# Designing a minibinder against a bacterial four-helix bundle

A phenylalanine on a loop marks this site on a bacterial four-helix bundle protein. Beside it run helices that mix hydrophobic and charged side chains, and an 87-residue minibinder is modelled across them.

Target sequence: MSEKENNRENNQKKFDLQDRLIDYAVRIIKVAEQLPETKAGKHISSQILKSGTSPAPNYGEAQSAESRADFIHKLKIALKELRETEVWLKIIVKAKLIQPSSKLSPLLKETDELISILFKSIDTAKKKNER

Starting binder: MSDTPEEMLFAVLEGQIYFFYKKLMSSGGGGNARFRERFESLYRRYQANPDNPAVRREIGREFNEAQREYRRSSSDYRRFRRLFIDQ

Predicted complex (target, then binder):
């Protein structure tokens, strides 16, 4: 099976972070669906759905930014939402709202990676502006 | 010195390449050796070509291919799919 053929057909997509953030949002939705029907589960589900699905559209808007400052601002919003989502995921783990807690390890790892990528991207965009 | 959409997206490309380079250089996993070499090569070529958009677009295409292959081969991603998506 050749997955390289699909990549070549989608070569117009620049740098693939949009798709990665959409996939992340889907993963967050699936986690939210598995939270218990308790007060705590419902509260956290509502919060994580908001924060965890927001990075994708904010990055989408960044791709249409009218200035470098607007671009950086949109990335900072996405980063803020990812950091909030990370906190909610850690709360889910510590409160044992999804068990075994190891089920969340892949998504926590992805969250950390996306935070790092956005932080470095913002840093780079700021340095390019200062030259 | 352009603030074009493409130049802004090059900052994101750099952030992604830098992350994968740093992540894989610190990894102890032997199964990642071929990805480590690919992402190191991408990072070094990116740094060597700071003002060449044509080269950076090529690097972007190569990066997208490499990171998709890496994500599909990742045991953490496959495990998440089994547990939450592909039931």
């Amino acid at each position: 099976m050749s997955e390289k053929e699909n990549n070549r057909e989608n070569n117009q997509k620049k740098f693939d972070l949009q798709d990665r953030l959409i996939d992340y949002a889907v993963r967050i939705i699936k986690v939210a669906e598995q939270l218990p029907e308790t007060k705590a589960g419902k509260h956290i589900s509502s919060q994580i759905l908001k924060s965890g699905t927001s990075p994708a559209p904010n990055y989408g808007e960044a791709q249409s930014a009218e200035s470098r400052a607007d671009f950086i601002h949109k990335l900072k919003i996405a980063l803020k939402e990812l950091r909030e989502t990370e906190v909610w995921l850690k709360i889910i783990v510590k409160a044992k709202l999804i068990q075994p807690s190891s089920k969340l390890s892949p998504l926590l790892k992805e969250t950390d990676e996306l935070i790092s990528i956005l932080f470095k991207s913002i840093d780079t965009a700021k340095k390019k502006n200062e030259r | 010195m352009s603030d074009t959409p493409e130049e802004m997206l090059f900052a994101v490309l750099e952030g992604q390449i830098y992350f994968f380079y740093k992540k894989l250089m610190s990894s102890g996993g032997g199964g990642n050796a071929r990805f480590r070499e690919r992402f190191e090569s991408l990072y070094r070529r990116y740094q060597a070509n700071p003002d060449n958009p044509a080269v950076r677009r090529e690097i972007g295409r190569e990066f997208n291919e490499a990171q998709r292959e890496y994500r599909r081969s990742s045991s953490d991603y496959r495990r998440f799919r089994r547990l939450f998506i592909d039931q």

Nothing here is measured: every structure and every effect on binding is a model's prediction. Each step makes one or two swaps in the running best, initially the starting binder, and is compared with it.

## The first and fourth helices

Q: Does the L9G and F19L variant gain or lose affinity for the target?

A: It is predicted to lose affinity. In the binder's first helix, L9 rests against target F15, the loop phenylalanine, and Q63, while F19 covers target E113, S116 and I117. The variant has no reliable pose. Both swaps remove hydrophobic surface, and glycine can loosen a helix, but neither can be blamed alone.

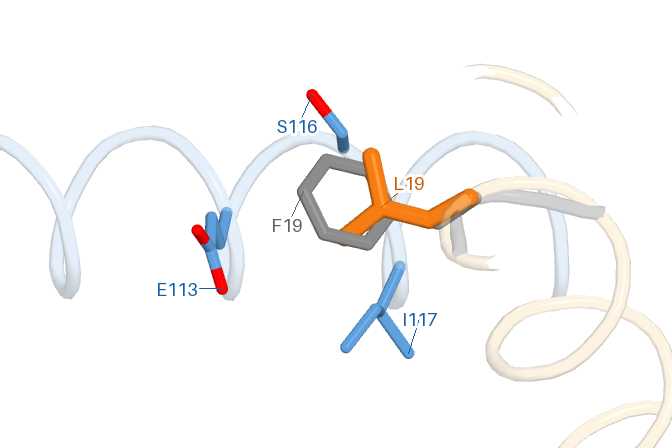
F19L beside target E113, S116 and I117, with the old side chain gray, the new one orange and target residues blue. Each close-up shows one of several predicted models, with close polar atoms joined by dashes; some don't hold up in repeat predictions, and the text doesn't count them.

Q: Is D76V an improvement or a regression over the running best?

A: A predicted regression. Binder D76, in the fourth helix, touches target P106 and forms a salt bridge with K109. Valine cannot pair with lysine and keeps no steady contact. Binder L9, F10 and L13 also leave target F15, although new contacts appear along the third helix. The salt bridge may help hold the binder in position.

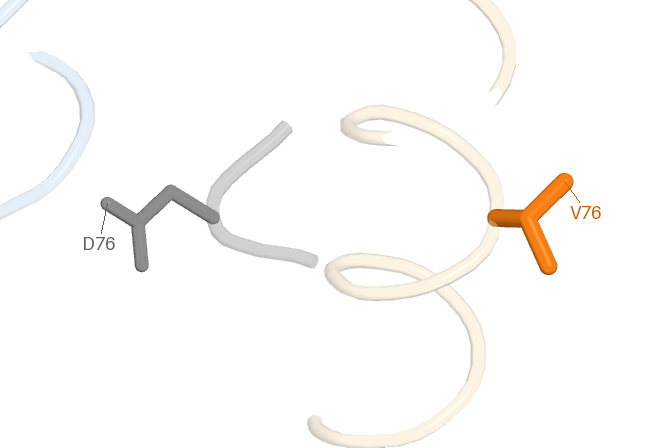
D76V, with the old binder laid onto the new pose and no target residue near enough to draw.

Q: Is R79K a gain-of-affinity swap?

A: No, predicted affinity is about the same. Binder R79 lies against target P106 and hydrogen-bonds to the backbone of S102. Lysine gives up that bond but retains the proline contact and positive charge, so the bond seems dispensable.

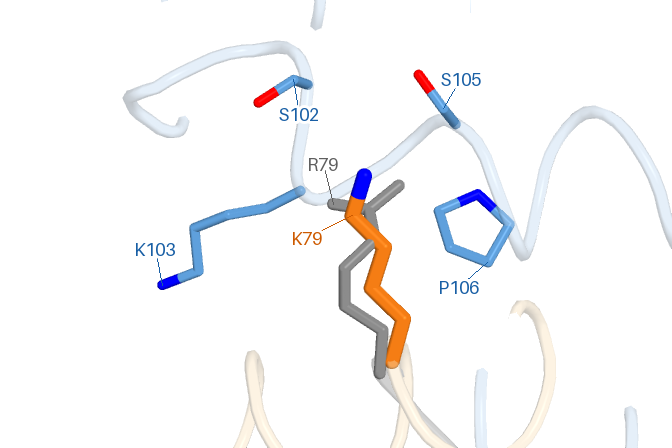
R79K near target S102, K103, S105 and P106.

Q: In which direction, if any, does F80V move binding?

A: Downward, in the prediction. Binder F80, in the fourth helix, nestles among target R27, V31, P106 and L107. With valine, the complex cannot be modelled with confidence. This short, branched side chain probably reaches too little of the patch and suits a helix less well.

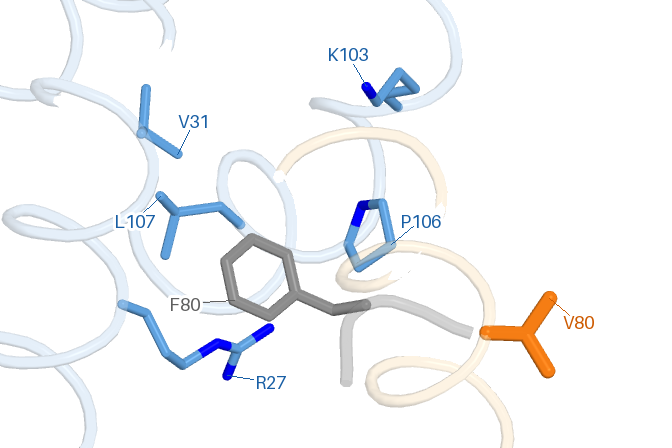
F80V laid onto the earlier pose, near target R27, V31, K103, P106 and L107.

## The first and third helices

Q: Is E14K affinity-enhancing, affinity-reducing or neutral?

A: Strongly affinity-reducing, by prediction. Binder E14, in the first helix, touches only target T124, yet lysine leaves no dependable pose. One contact hardly explains so large a loss. The reversed charge may be unwelcome on a target surface that carries K120 and K128.

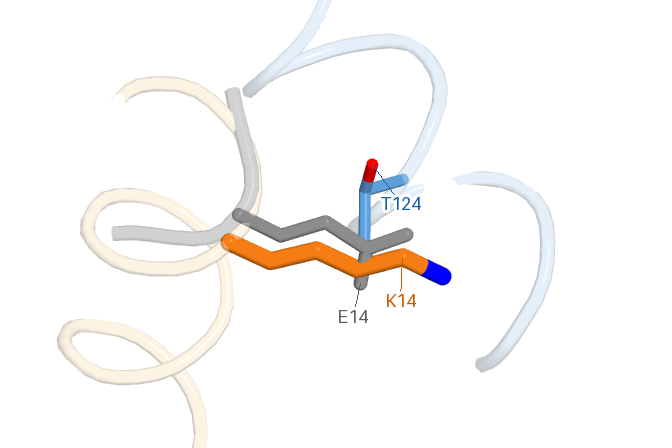
E14K beside target T124.

Q: Does R72M weaken binding?

A: Yes, the predicted loss is large. Binder R72, in the third helix, has no lasting target contact, but methionine leaves the pose unresolved. The contacts offer no explanation; the arginine may support the binder's own fold.

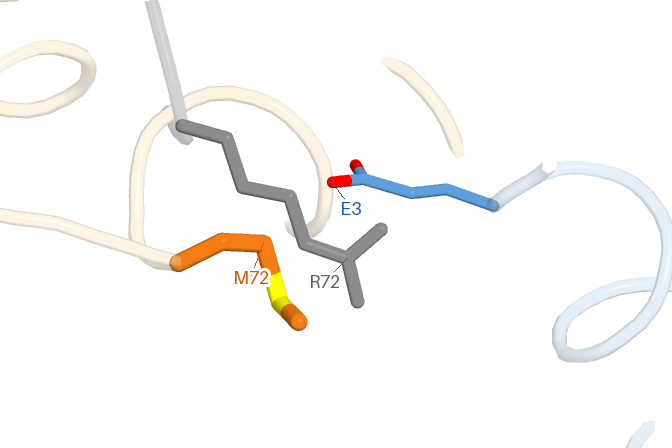
R72M laid onto the earlier pose, with target E3.

Q: Does the A11I variant gain or lose affinity?

A: It gains predicted affinity and becomes the running best. Binder A11, in the first helix, touches target T124 and A125. Isoleucine keeps both and extends to F71 and S121, plausibly filling space that the methyl group leaves open.

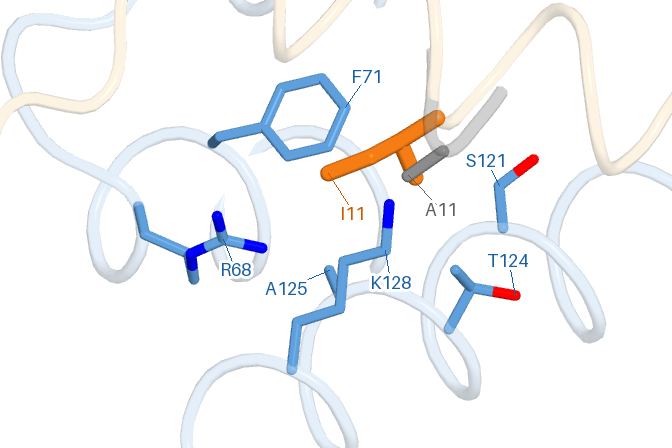
A11I among target R68, F71, S121, T124, A125 and K128.

Q: Is R61I an improvement or a regression over the running best?

A: A regression in predicted binding, so it is dropped. Binder R61, in the third helix, lies against target Q12, whereas isoleucine meets N11. A few contacts appear elsewhere, including binder L9 with target D16. These changes do not explain the loss, though a hydrophobic side chain may suit this polar stretch poorly.

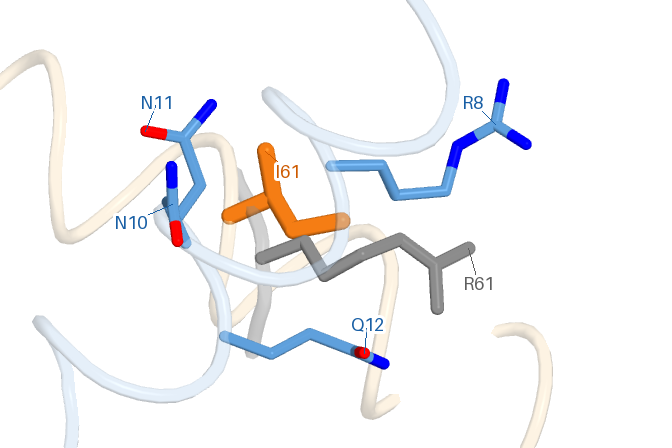
R61I near target R8, N10, N11 and Q12.

Q: Do R68Q and R71I together raise affinity?

A: No, they are predicted to reduce it. In the binder's third helix, R68 forms a salt bridge with target D16. Binder R71 forms another with target D23, while touching the like-charged R20. Neither replacement holds a steady contact. Losing both charge pairs probably outweighs any relief from repulsion, but their shares cannot be separated.

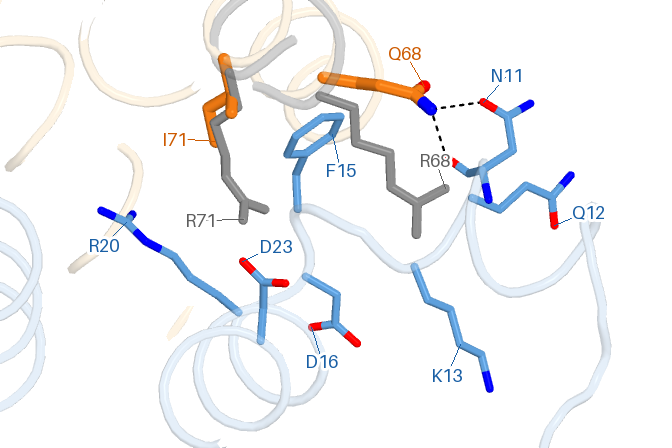
R68Q and R71I near target residues including F15, D16, R20 and D23.

## The fourth helix and its partners

Q: In which direction do R56L and F80L together move binding?

A: Downward, according to the model. Binder R56, in the third helix, sits near the like-charged target K128; its leucine replacement only grazes target F15. Binder L80 keeps target R27, P106 and L107 but loses V31. Meanwhile, binder R71 trades its salt bridge with target D23 for one with E110 and nears R27, another positive charge. The loss cannot be assigned to either swap.

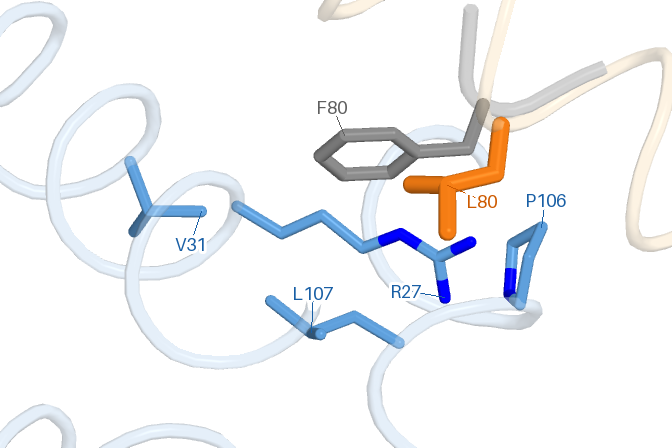
F80L beside target R27, V31, P106 and L107.

Q: Would you class R79Q as affinity-enhancing, affinity-reducing or neutral?

A: Affinity-reducing, as modelled. In the running best, binder R79 only brushes target P106, and glutamine makes no steady contact. Since lysine is tolerated here, length or positive charge may matter more than this faint touch suggests.

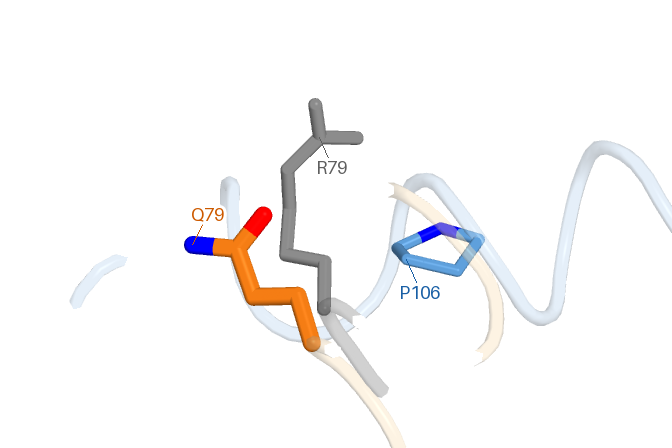
R79Q beside target P106.

Q: Do I11E and F80T together weaken binding?

A: Yes, predicted binding falls sharply. Binder I11 contacts target F71, S121, T124 and A125, while binder F80 occupies the patch around V31 and L107. Making both polar leaves no credible pose. The result is consistent with the cost of valine at position 80, but it does not isolate either swap.

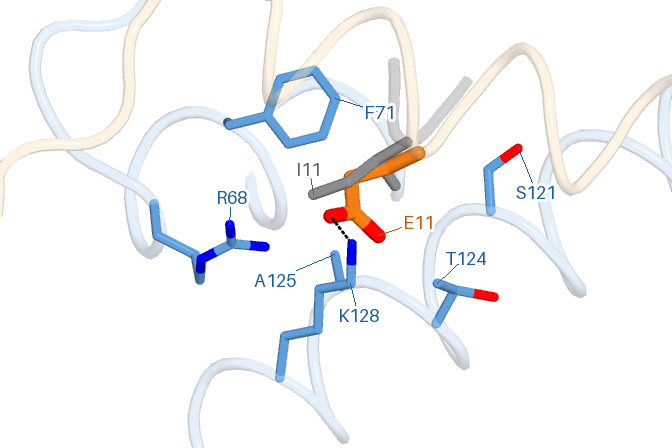
I11E among target R68, F71, S121, T124, A125 and K128.

## Along the first helix

Q: Does the I11A and G15A variant gain or lose affinity?

A: Neither; predicted affinity is about level, and the running best stays. Alanine at binder position 11 retains only target T124. One turn along, binder G15 scarcely reaches target I117, K120 and S121, whereas alanine sits against all three. Its added methyl group may compensate for the lost isoleucine, although G15A is not tried alone.

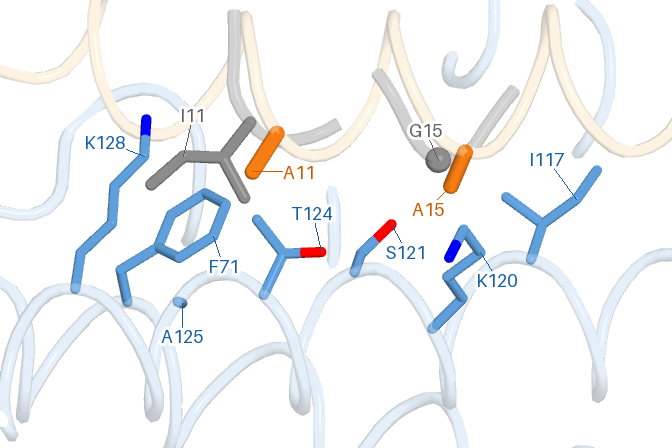
I11A and G15A near target residues including F71, I117, K120, S121 and T124.

Q: Are F20Y and F80L together an improvement or a regression?

A: A large predicted improvement, and both carry forward. Binder F20, in the first helix, makes only glancing contact with target R20; tyrosine adds a hydroxyl group and forms a hydrogen bond with it. Binder L80 gives up target V31, keeps P106 and L107, reaches E110 and hydrogen-bonds to R27 through its backbone.

Elsewhere, binder Y77 gains a hydrogen bond to target E113 and binder N64 gains one to the backbone of target K14, while binder R71 loses its salt bridge with target D23. F80L also appears in the less favorable pairing with R56L, so its value may depend on context, and neither swap earns the credit alone.

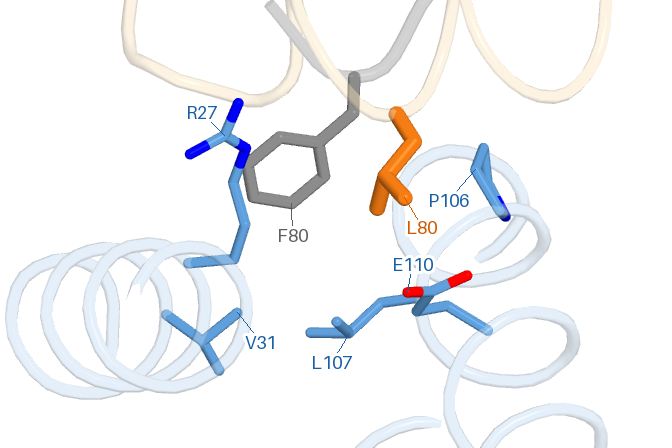
F80L among target R27, V31, P106, L107 and E110.

Q: Is M8L a gain-of-affinity swap?

A: No, computed affinity is about unchanged, and methionine stays. Binder M8, in the first helix, touches target S67 and F71; leucine keeps only F71. Binder D3 also loses its packing against target R68, and binder N64 its bond to target K14. Hydrophobic contact with F71 may be enough here.

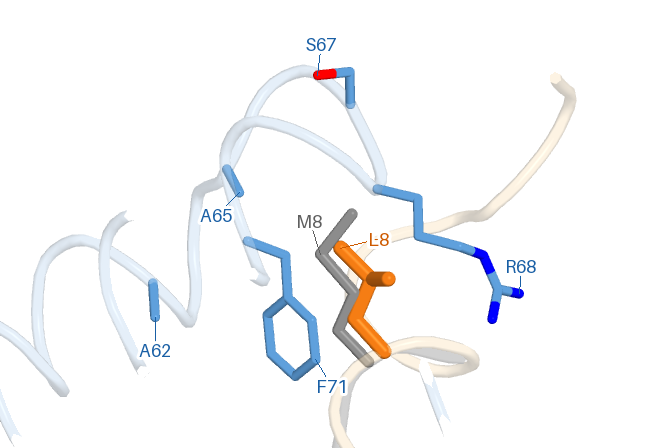
M8L near target A62, A65, S67, R68 and F71.

Q: In which direction, if any, does I11D move binding?

A: There is no clear predicted change, so isoleucine stays. Aspartate at binder position 11 gives up target F71 and S121, keeps T124 and A125, and forms salt bridges with target R68 and K128. Charge pairing at the rim of this patch apparently makes up for the lost hydrophobic contact.

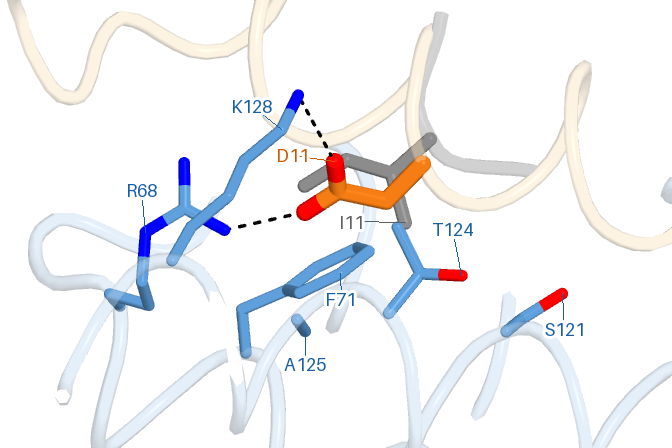
I11D among target R68, F71, S121, T124, A125 and K128.

## What the target wants

The best design carries A11I, F20Y and F80L. Its predicted binding is far better than that of the start, and its interface is modelled with confidence.

Best binder: MSDTPEEMLFIVLEGQIYFYYKKLMSSGGGGNARFRERFESLYRRYQANPDNPAVRREIGREFNEAQREYRRSSSDYRRLRRLFIDQ

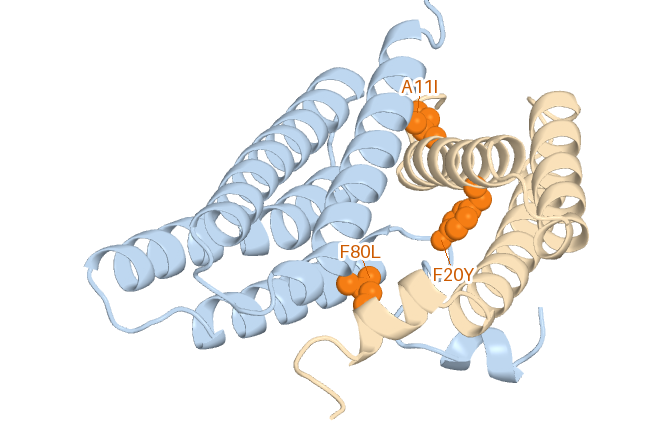
The whole complex, with the target pale blue, the binder pale orange and side chains that differ from the start as orange spheres.

The predictions favor a largely hydrophobic face on the binder's first helix, with positions 8, 9, 12 and 13 covering target F15, L17, Y59 and F71, and F19 against target I117. Binder position 11 does well with isoleucine reaching target F71, or with aspartate pairing with target R68 and K128.

On the fourth helix, they favor a sizeable hydrophobic side chain at binder position 80 against target P106 and L107. The best result combines leucine there with tyrosine at position 20, hydrogen-bonded to target R20. Nearby, they favor an acid at binder position 76 facing target K109, and arginine or lysine at position 79.

The predictions argue against shortening binder position 80 to valine, trimming L9 and F19 together, reversing the charge of E14, or removing the binder's R68 and R71 together. They also favor keeping binder R61 and R72, even though these arginines make little or no contact with the target.